# Fitting an antibody Fv to a HEPN AbiU2-like domain

The binder covered a largely helical surface of a HEPN AbiU2-like domain-containing protein from Ignavibacteriota, where aromatic and aliphatic side chains lay among polar and charged ones. All structures and outcomes here were computed, and none was confirmed by experiment.

Target: MNLSENKLGINNLFKKFKENLLSYLYLLKSEFQEVNVLINELKNYEPFKLDVREATPTHNALNIAVVISYARNFKRSYGFNNIEEINTQLRKDFTDEENKLHKRIITERDKEFAHSDASANDIQIYYREFFSHSRKTVRQLLEKNELLMLQKMVSKIRTEIDNQIKYINN

Starting Fv: VH: EVQLVQSGAEVKKPGSSVKVSCKASGGSFSKSLISWVRQAPGQGLEWMGVIAPILGTANYAQKFQGRVTITADESTSTAYMELSSLRSEDTAVYYCARRRTGSQLVESWGQGTLVTVSS VL: NFMLTQPHSVSESPGKTVTISCTRSSGSLLTHEAQWYQQRPGSAPTTVIYEFVNRPSGVPDRFSGSIDSSSNSASLTISGLKTEDEADYYCQSSNTFTRTYVFGGGTKLTVL

A model of the two together, with the target as the first chain:
């Protein structure tokens, strides 16, 4: 559509974009607050084992919940048209090691969810896929130092979400 | 109507720093965003950065990140741009420009400050 | 980062219409704003169009802005050209998420 011929339509389109971005940022704010809670639960869980075969079912479930709750916020093809740009901005202050951990978590999600686009039910789908697979597959649990790093990553993301909300409102 | 008055021309040596001021009168300084834009002789406009005085935060063009510092003093309604490690290619007219929060309309520009960097 | 590409110069006769293009290299113009500035020799720039299509108070309605999302470009159109319109014209756009801005290279308008 040629928007040059509809000044009112252009103004409405940009206003709609700002409203959608603001709604998305508030959704992300809530999502990453939940991620932080899950990281704290996992970080403090006892007994803490690195071997998936020795970890309790609760430890494994918390690890899955952390991975999925973090990773589902970085889907490339869902919803908001500028998702790639905002996702890049949220990670602007990540160190190289933090970016490596980010990519590893995203890859782990992708390995567990063949062709799934159901973001609202990602954790539920992930649990079904995880428990239906053979115990022969060993997966790497997040180590305590990685949980501390992920917590810093989430803190940076939450700060930038707040900055983006502030930019829209100012 | 908001008026922006900038500090006078400066001649600087390579490797030094310059700090240009931009004093606003009329309108609310706290509701302003102050941008800094430069123009080398015979060249186009180049955006350097912006400050929102009420938020105390500045954003910079990547090219100037690490060399430019933009600050604001609400008590004097004055914004400052400091550019360090000057080179001859930093010779330019430096403008401040003001827009109101919530709008992209730049309502006023300073008169410009010529900074000449020569050995 | 992104670039804004403008023609280096355009010319047209008084009373005619000229259109100056501004193409954004990456990221949609629809999600990032666009402005147009006029600069006469020896003077600071002034705004002629902001937020794609809006004219500031005092800018004649013969100045108009438009956007073409398929080519990711904005345009400034000046109808009824007057000799006083002879100036340099700059487009500007932003990265909405970093709160940073870029100017195009500028277009020299000559009114012959």
């Amino acid at each position: 559509m040629n928007l040059s011929e509809n000044k009112l339509g252009i103004n409405n389109l940009f206003k709609k974009f700002k409203e959608n971005l603001l709604s998305y940022l508030y959704l992300l704010k809530s999502e990453f607050q939940e991620v932080n809670v899950l990281i704290n639960e996992l970080k403090n869980y006892e007994p803490f084992k690195l071997d998936v075969r020795e970890a309790t079912p609760t430890h494994n479930a918390l690890n899955i919940a952390v991975v999925i709750s973090y990773a589902r916020n970085f889907k490339r093809s869902y919803g908001f048209n500028n998702i790639e740009e905002i996702n890049t901005q949220l990670r602007k202050d990540f160190t190289d090691e933090e970016n490596k951990l980010h990519k590893r978590i995203i890859t782990e999600r992708d390995k567990e969810f063949a062709h799934s686009d159901a973001s609202a039910n990602d954790i539920q789908i992930y649990y079904r896929e995880f428990f239906s697979h053979s115990r022969k597959t060993v997966r790497q649990l997040l180590e305590k130092n990685e949980l501390l790093m992920l917590q810093k990553m989430v803190s940076k993301i939450r700060t930038e979400i707040d900055n983006q909300i502030k930019y829209i409102n100012n | 109507e908001v008026q922006l008055v900038q500090s006078g021309a400066e001649v600087k040596k390579p490797g030094s720093s310059v700090k240009v001021s931009c004093k606003a009168s009329g309108g609310s300084f706290s509701k302003s965003l102050i941008s800094w834009v430069r123009q080398a002789p015979g060249q186009g406009l180049e955006w350097m950065g912006v400050i929102a005085p009420i938020l105390g935060t500045a954003n910079y063009a990547q090219k100037f990140q690490g060399r430019v510092t933009i600050t604001a003093d609400e008590s004097t309604s004055t914004a400052y741009m400091e550019l360090s490690s000057l080179r001859s290619e930093d010779t330019a007219v430096y403008y401040c420009a003001r827009r109101r929060t919530g709008s992209q309309l730049v309502e006023s520009w300073g008169q410009g400050t010529l900074v000449t960097v020569s050995s | 980062n992104f670039m804004l590409t403008q023609p280096h110069s355009v010319s047209e006769s008084p009373g005619k219409t000229v259109t100056i293009s501004c193409t954004r290299s990456s990221g949609s113009l629809l999600t990032h704003e666009a402005q147009w500035y006029q600069q006469r020799p020896g003077s600071a720039p002034t705004t002629v169009i902001y937020e794609f299509v809006n004219r500031p108070s005092g800018v004649p309605d013969r100045f108009s802005g438009s956007i073409d999302s398929s080519s990711n470009s904005a345009s400034l159109t000046i109808s009824g050209l007057k000799t006083e319109d002879e100036a340099d014209y700059y487009c500007q756009s932003s990265n909405t998420f970093t709160r940073t801005y870029v100017f195009g290279g500028g277009t020299k308008l000559t009114v012959l």

Numbering runs sequentially along each chain. Each step was compared with the parent, the best design up to that point.

## 1. Light-chain F52→L

F52, in CDR-L2, rested against target I10 and F14. With leucine, predicted affinity was compromised, and the parent was kept. No reliable binding pose emerged; leucine's shape may have suited this hydrophobic patch poorly.

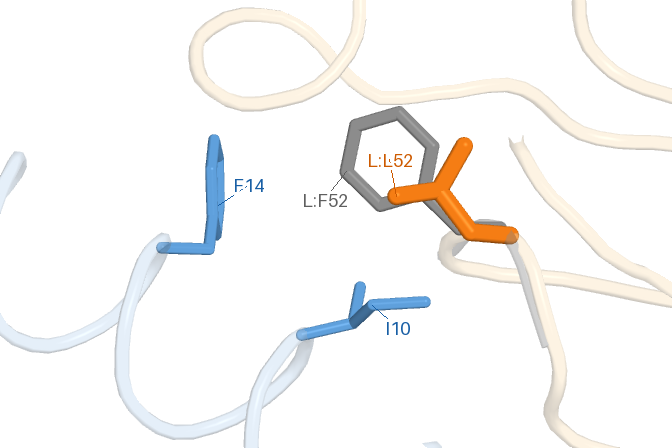
Light-chain F52→L overlaid on the parent's pose near target I10 and F14, with the old side chain gray, the new one orange and target residues blue. Dashes in these pictures mark polar contacts in a single prediction; some don't hold up in repeat predictions, and the text doesn't count them.

## 2. Light-chain V53→I

Neighboring V53 lay against target K7. Isoleucine brought a predicted loss in affinity and was set aside. The variant's placement was uncertain, so crowding by the extra carbon was only a possibility.

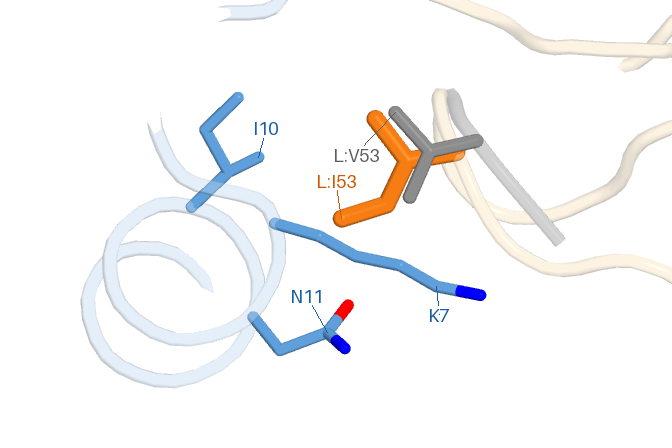
Light-chain V53→I with target K7, I10 and N11.

## 3. Light-chain R99→T

R99, in CDR-L3, leaned on target Y167. With threonine, binding was expected to be poorer, and the parent stood. The complex was not confidently placed; threonine may have been too short to replace arginine.

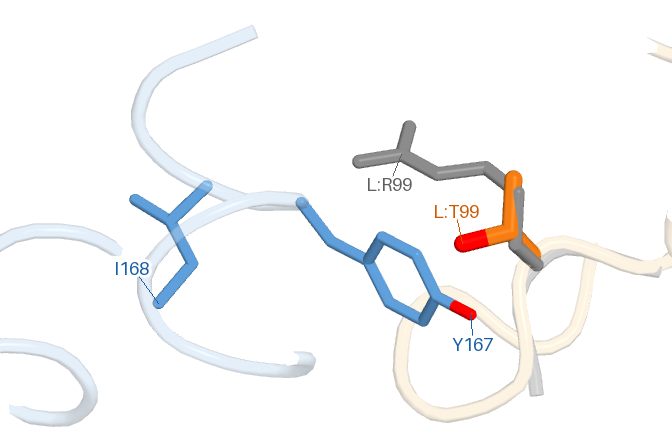
Light-chain R99→T on the parent's pose, with target Y167 and I168.

## 4. Light-chain R99→Q

The same arginine beside target Y167 became glutamine. This variant was predicted to bind less strongly and was dropped. Its pose was also unsettled, suggesting that a flexible, neutral side chain was insufficient.

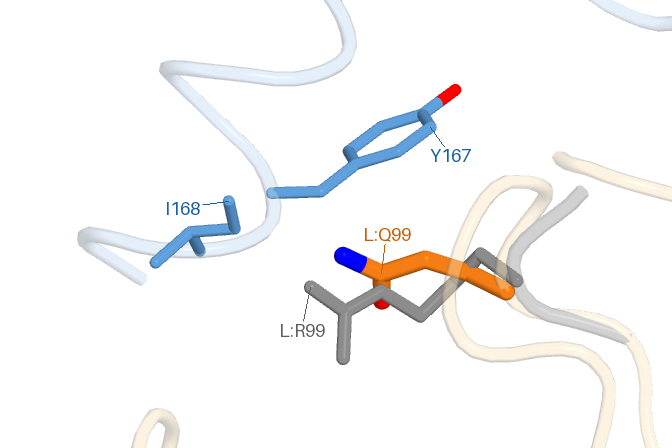
Light-chain R99→Q on the parent's pose, with target Y167 and I168.

## 5. Heavy-chain N59→F

N59, in CDR-H2, had no consistent target contact. Introducing phenylalanine lowered predicted affinity, so asparagine stayed. No dependable pose resulted, and the contacts did not explain the loss.

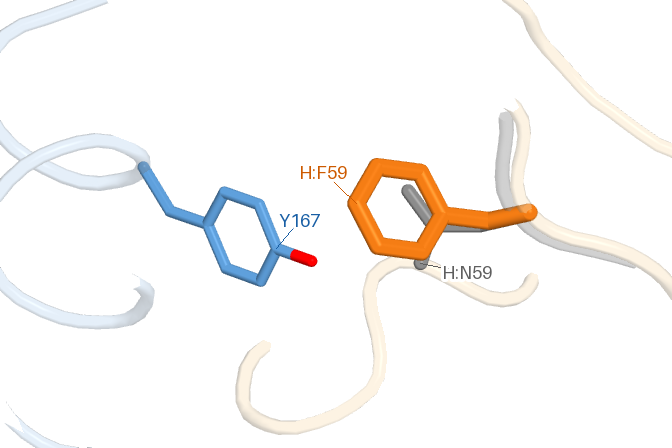
Heavy-chain N59→F on the parent's pose, with target Y167.

## 6. Light-chain R99→Y

Tyrosine next replaced the arginine against target Y167. The prediction was a loss in affinity, and the parent remained. The pose was again uncertain. Three different neutral replacements had fared worse, suggesting that arginine's charge or reach mattered.

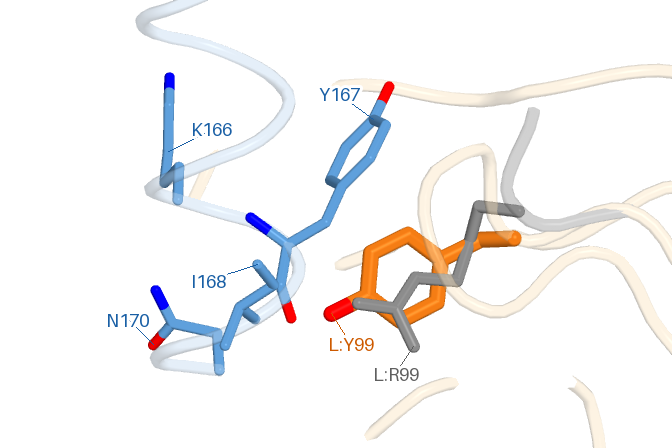
Light-chain R99→Y on the parent's pose, with target K166, Y167, I168 and N170.

## 7. Light-chain F97→P

F97, in CDR-L3, nestled among target L21, N82, E85, I86 and Q89, with a backbone hydrogen bond to target Q164. With proline, modelled binding was poorer, so phenylalanine stayed. No clear pose emerged. Proline probably filled less of the pocket and may have distorted the loop.

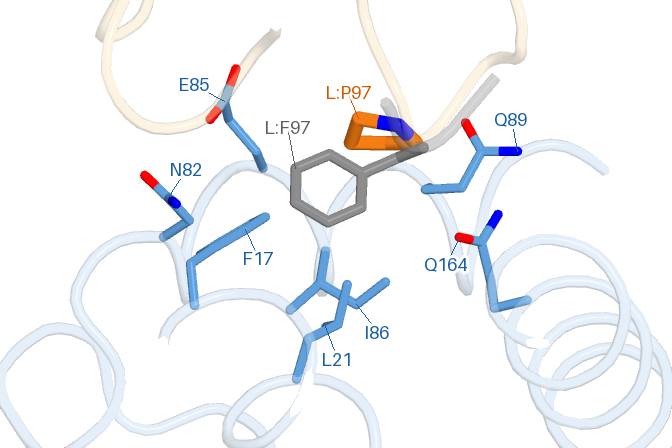
Light-chain F97→P on the parent's pose, with target residues including L21, I86 and Q164.

## 8. Heavy-chain A52→I

A52, in CDR-H2, made no lasting target contact. With isoleucine, the binder was predicted to bind more strongly and became the parent.

I52 only grazed target Y167, but other contacts shifted. Heavy-chain L55 met target N163, heavy-chain R99 hydrogen-bonded to target Y167, and light-chain R99 formed a salt bridge with target E160. Light-chain L30 and T31 released target L3 and N82, respectively. The added bulk probably helped indirectly, by reseating the loops.

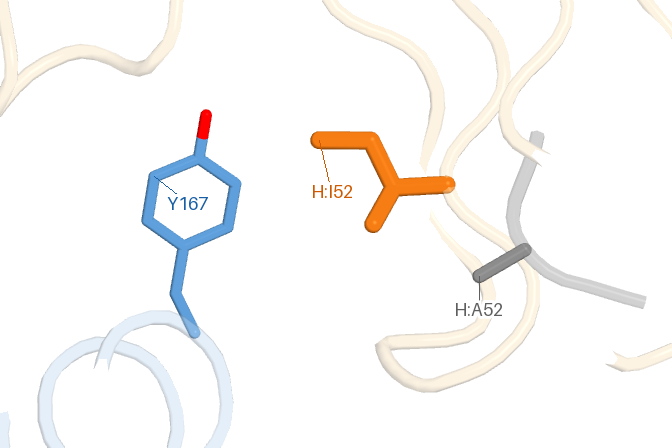
Heavy-chain A52→I with target Y167.

## 9. Light-chain N54→S and F97→M

N54 brushed target N11, while F97 occupied the pocket around target L21 and I86. Together, the substitutions severely compromised predicted affinity, and neither was kept. The variant had no reliable pose. Losing the aromatic ring was a plausible cause, consistent with step 7, but the serine could have contributed.

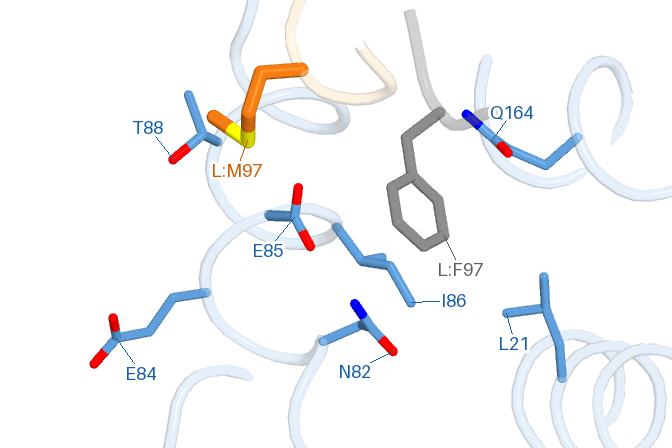
Light-chain F97→M on the parent's pose, with target residues including L21, E85 and I86.

## 10. Light-chain E33→G

E33, in CDR-L1, pressed against target F14. Glycine brought a large predicted gain in affinity and was carried forward.

G33 scarcely reached target F14, but heavy-chain Q104 and light-chain E51 now met that ring, and light-chain N54 hydrogen-bonded to target N11. Removing the glutamate probably let neighboring residues settle closer, and may have avoided the cost of burying its charge.

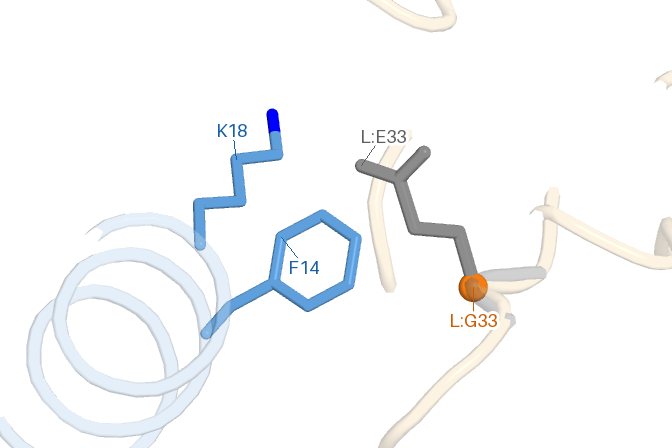
Light-chain E33→G with target F14 and K18.

## 11. Heavy-chain L33→I and light-chain F52→I

Heavy-chain L33, in CDR-H1, touched target Y167, and light-chain F52 covered target I10 and F14. With both substitutions, binding was expected to be better, and the pair entered the parent.

The isoleucines preserved those contacts, although heavy-chain Q104 left target F14. Their branching may have fitted better, but neither could be credited alone. Despite step 1, light-chain position 52 evidently did not require a ring in this background.

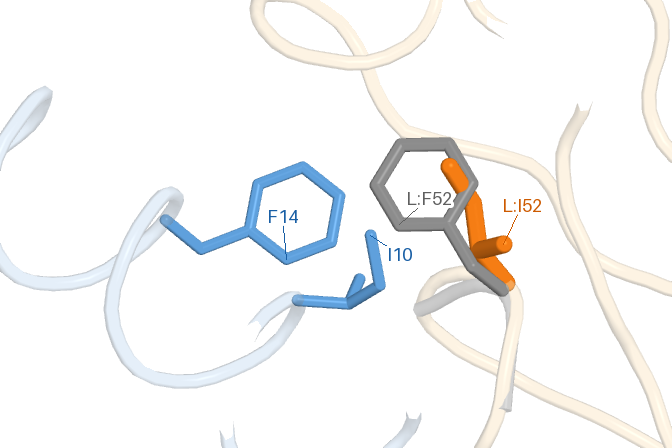
Light-chain F52→I with target I10 and F14.

## 12. Heavy-chain I54→Q and L55→D

In CDR-H2, I54 contacted target N170, and L55 lay across target N163 and K166. The double variant was predicted to bind far less strongly and was discarded.

Q54 found no steady partner, while D55 formed a salt bridge with target K166. Light-chain T31 regained its hydrogen bond to target N82, but heavy-chain I33 and R99 lost target Y167, and light-chain R99 lost target E160. The new polar contacts apparently could not repay the disrupted packing.

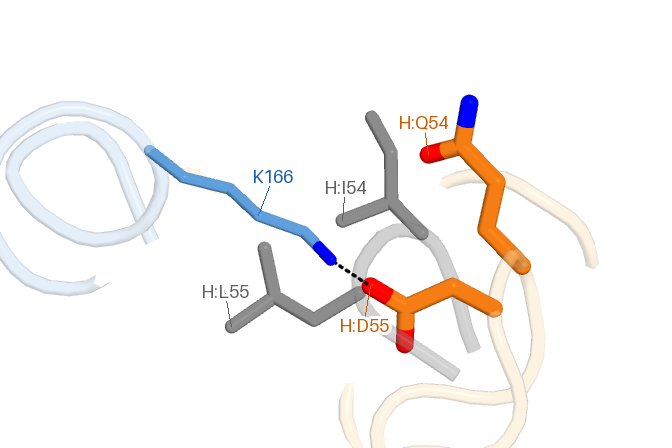
Heavy-chain L55→D and I54→Q with target K166, the parent overlaid on the variant's pose.

## 13. Light-chain L29→Y and Y101→N

L29 skimmed target F14, and Y101 hydrogen-bonded to target Y167. Predicted affinity was roughly conserved, and the parent was retained. Y29 remained marginal, N101 had no stable contact, and light-chain I67 left target I10. The lost interactions probably contributed little, unless opposing effects cancelled.

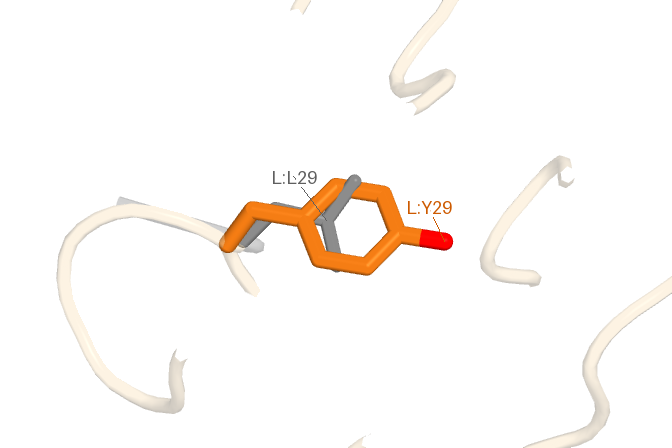
Light-chain L29→Y, with no target residue close enough to draw.

## 14. Heavy-chain I33→D and light-chain T96→V

Heavy-chain I33 rested on target Y167, while light-chain T96 lightly touched target Q164 and Y167. The prediction was a gain in affinity, and both substitutions were kept.

D33 hydrogen-bonded to target Y167, and V96 packed against target F17. Heavy-chain I54 and T101 gained backbone hydrogen bonds to target K166 and N170, respectively, with T101 also meeting target Y167. Hydrogen bonds from heavy-chain G102 to target N170 and light-chain Y101 to target Y167 disappeared. A carboxylate suits a tyrosine hydroxyl and valine suits a phenyl ring, so either substitution might have helped.

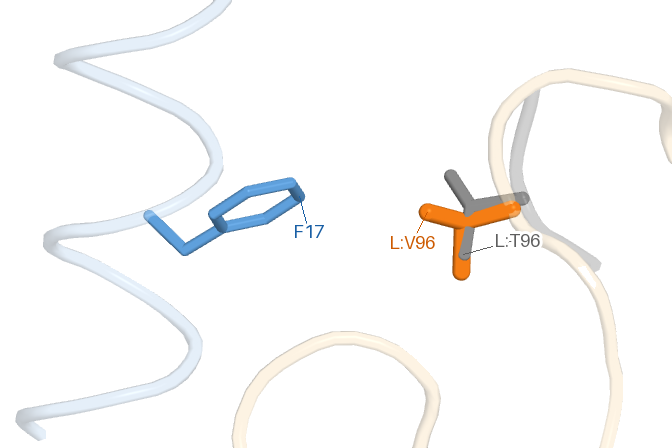
Light-chain T96→V with target F17.

## 15. Heavy-chain L55→I and light-chain Y101→F

Heavy-chain L55 spanned target N163, K166 and Y167, the last of which light-chain Y101 just reached. With both substitutions, modelled binding was comparable, and the parent stood.

I55 kept target N163 and Y167, F101 made no regular contact, and the backbone hydrogen bonds gained in step 14 vanished. Preserving hydrophobic packing may have mattered more than those bonds.

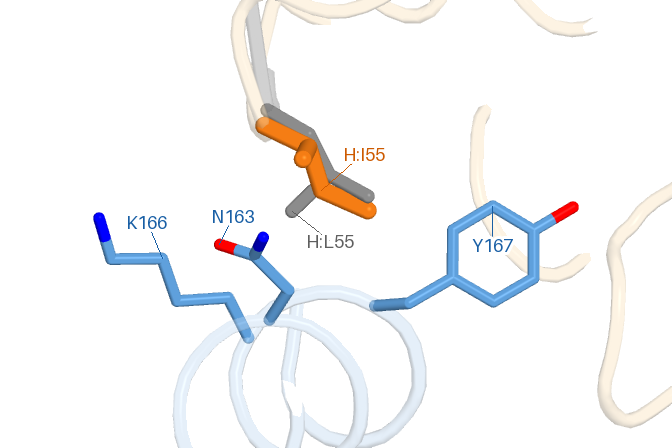
Heavy-chain L55→I with target N163, K166 and Y167.

## 16. Light-chain T98→L

T98, in CDR-L3, sat against target Q89. With leucine, the binder was predicted to bind less strongly, so threonine stayed.

L98 still touched target Q89, and hydrogen bonds appeared from the heavy-chain G102 backbone to target Y167 and from light-chain R99 to target Q164. These contacts did not explain the loss; perhaps leucine was too bulky or hydrophobic here.

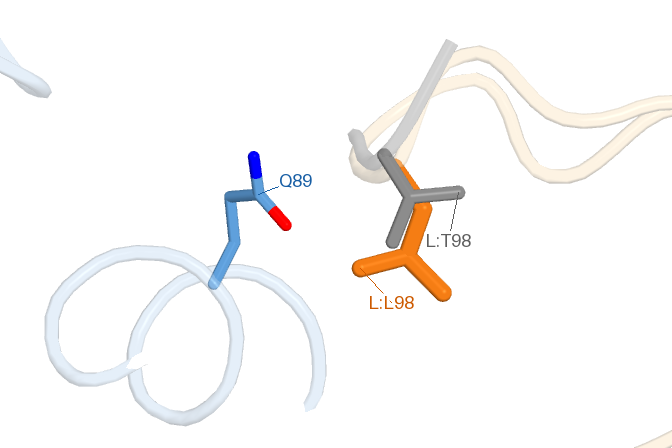
Light-chain T98→L with target Q89.

## 17. Light-chain T98→S

The same threonine beside target Q89 became serine. Predicted affinity was about conserved, and the parent remained. S98 only brushed target Q89, but light-chain F97 picked up that contact, and the heavy-chain G102 backbone bonded to target Y167. A small polar residue seemed sufficient.

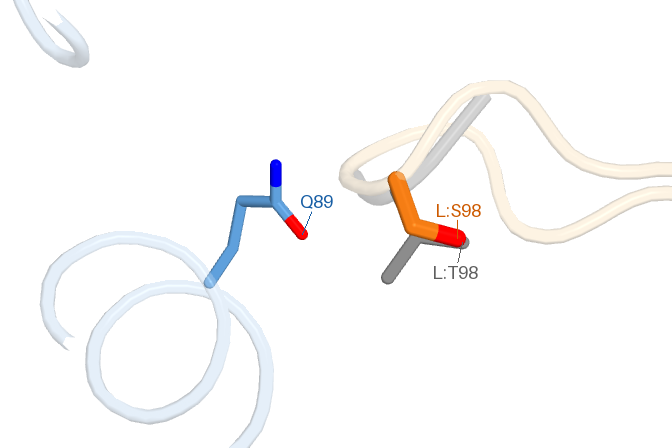
Light-chain T98→S with target Q89.

## The best design

The design from step 14 ranked highest, with predicted binding far better than the start. It carried heavy-chain L33→D (by way of isoleucine) and A52→I, plus light-chain E33→G, F52→I and T96→V.

Final Fv: VH: EVQLVQSGAEVKKPGSSVKVSCKASGGSFSKSDISWVRQAPGQGLEWMGVIIPILGTANYAQKFQGRVTITADESTSTAYMELSSLRSEDTAVYYCARRRTGSQLVESWGQGTLVTVSS VL: NFMLTQPHSVSESPGKTVTISCTRSSGSLLTHGAQWYQQRPGSAPTTVIYEIVNRPSGVPDRFSGSIDSSSNSASLTISGLKTEDEADYYCQSSNVFTRTYVFGGGTKLTVL

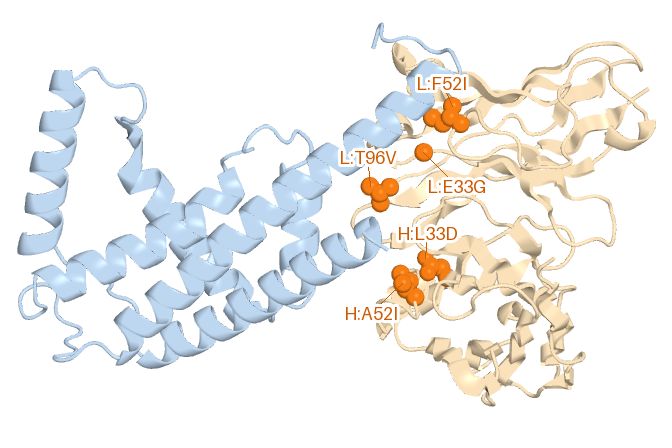
The whole final complex, with the target pale blue, the binder pale orange and side chains that differ from the start as orange spheres.

## What this target wants from a binder

On the light chain, the predictions favored phenylalanine at 97 in the pocket around target L21 and I86, and arginine at 99 reaching target E160 and Y167. They also favored glycine at 33 beside target F14 and a small polar residue at 98. Light-chain I52 and V96 covered target F14 and F17, although each arrived with another substitution.

On the heavy chain, the favored design surrounded target Y167 and its neighbors with aliphatic residues at 52, 54 and 55, while D33 and R99 supplied hydrogen bonds to the tyrosine.

The predictions disfavored replacing light-chain F97 or R99, making heavy-chain 54 and 55 polar together, and placing leucine at light-chain 98. In the starting background, they also disfavored light-chain L52 and I53 and heavy-chain F59. Overall, they favored fit around the target's aromatic residues over simply adding hydrogen bonds or salt bridges.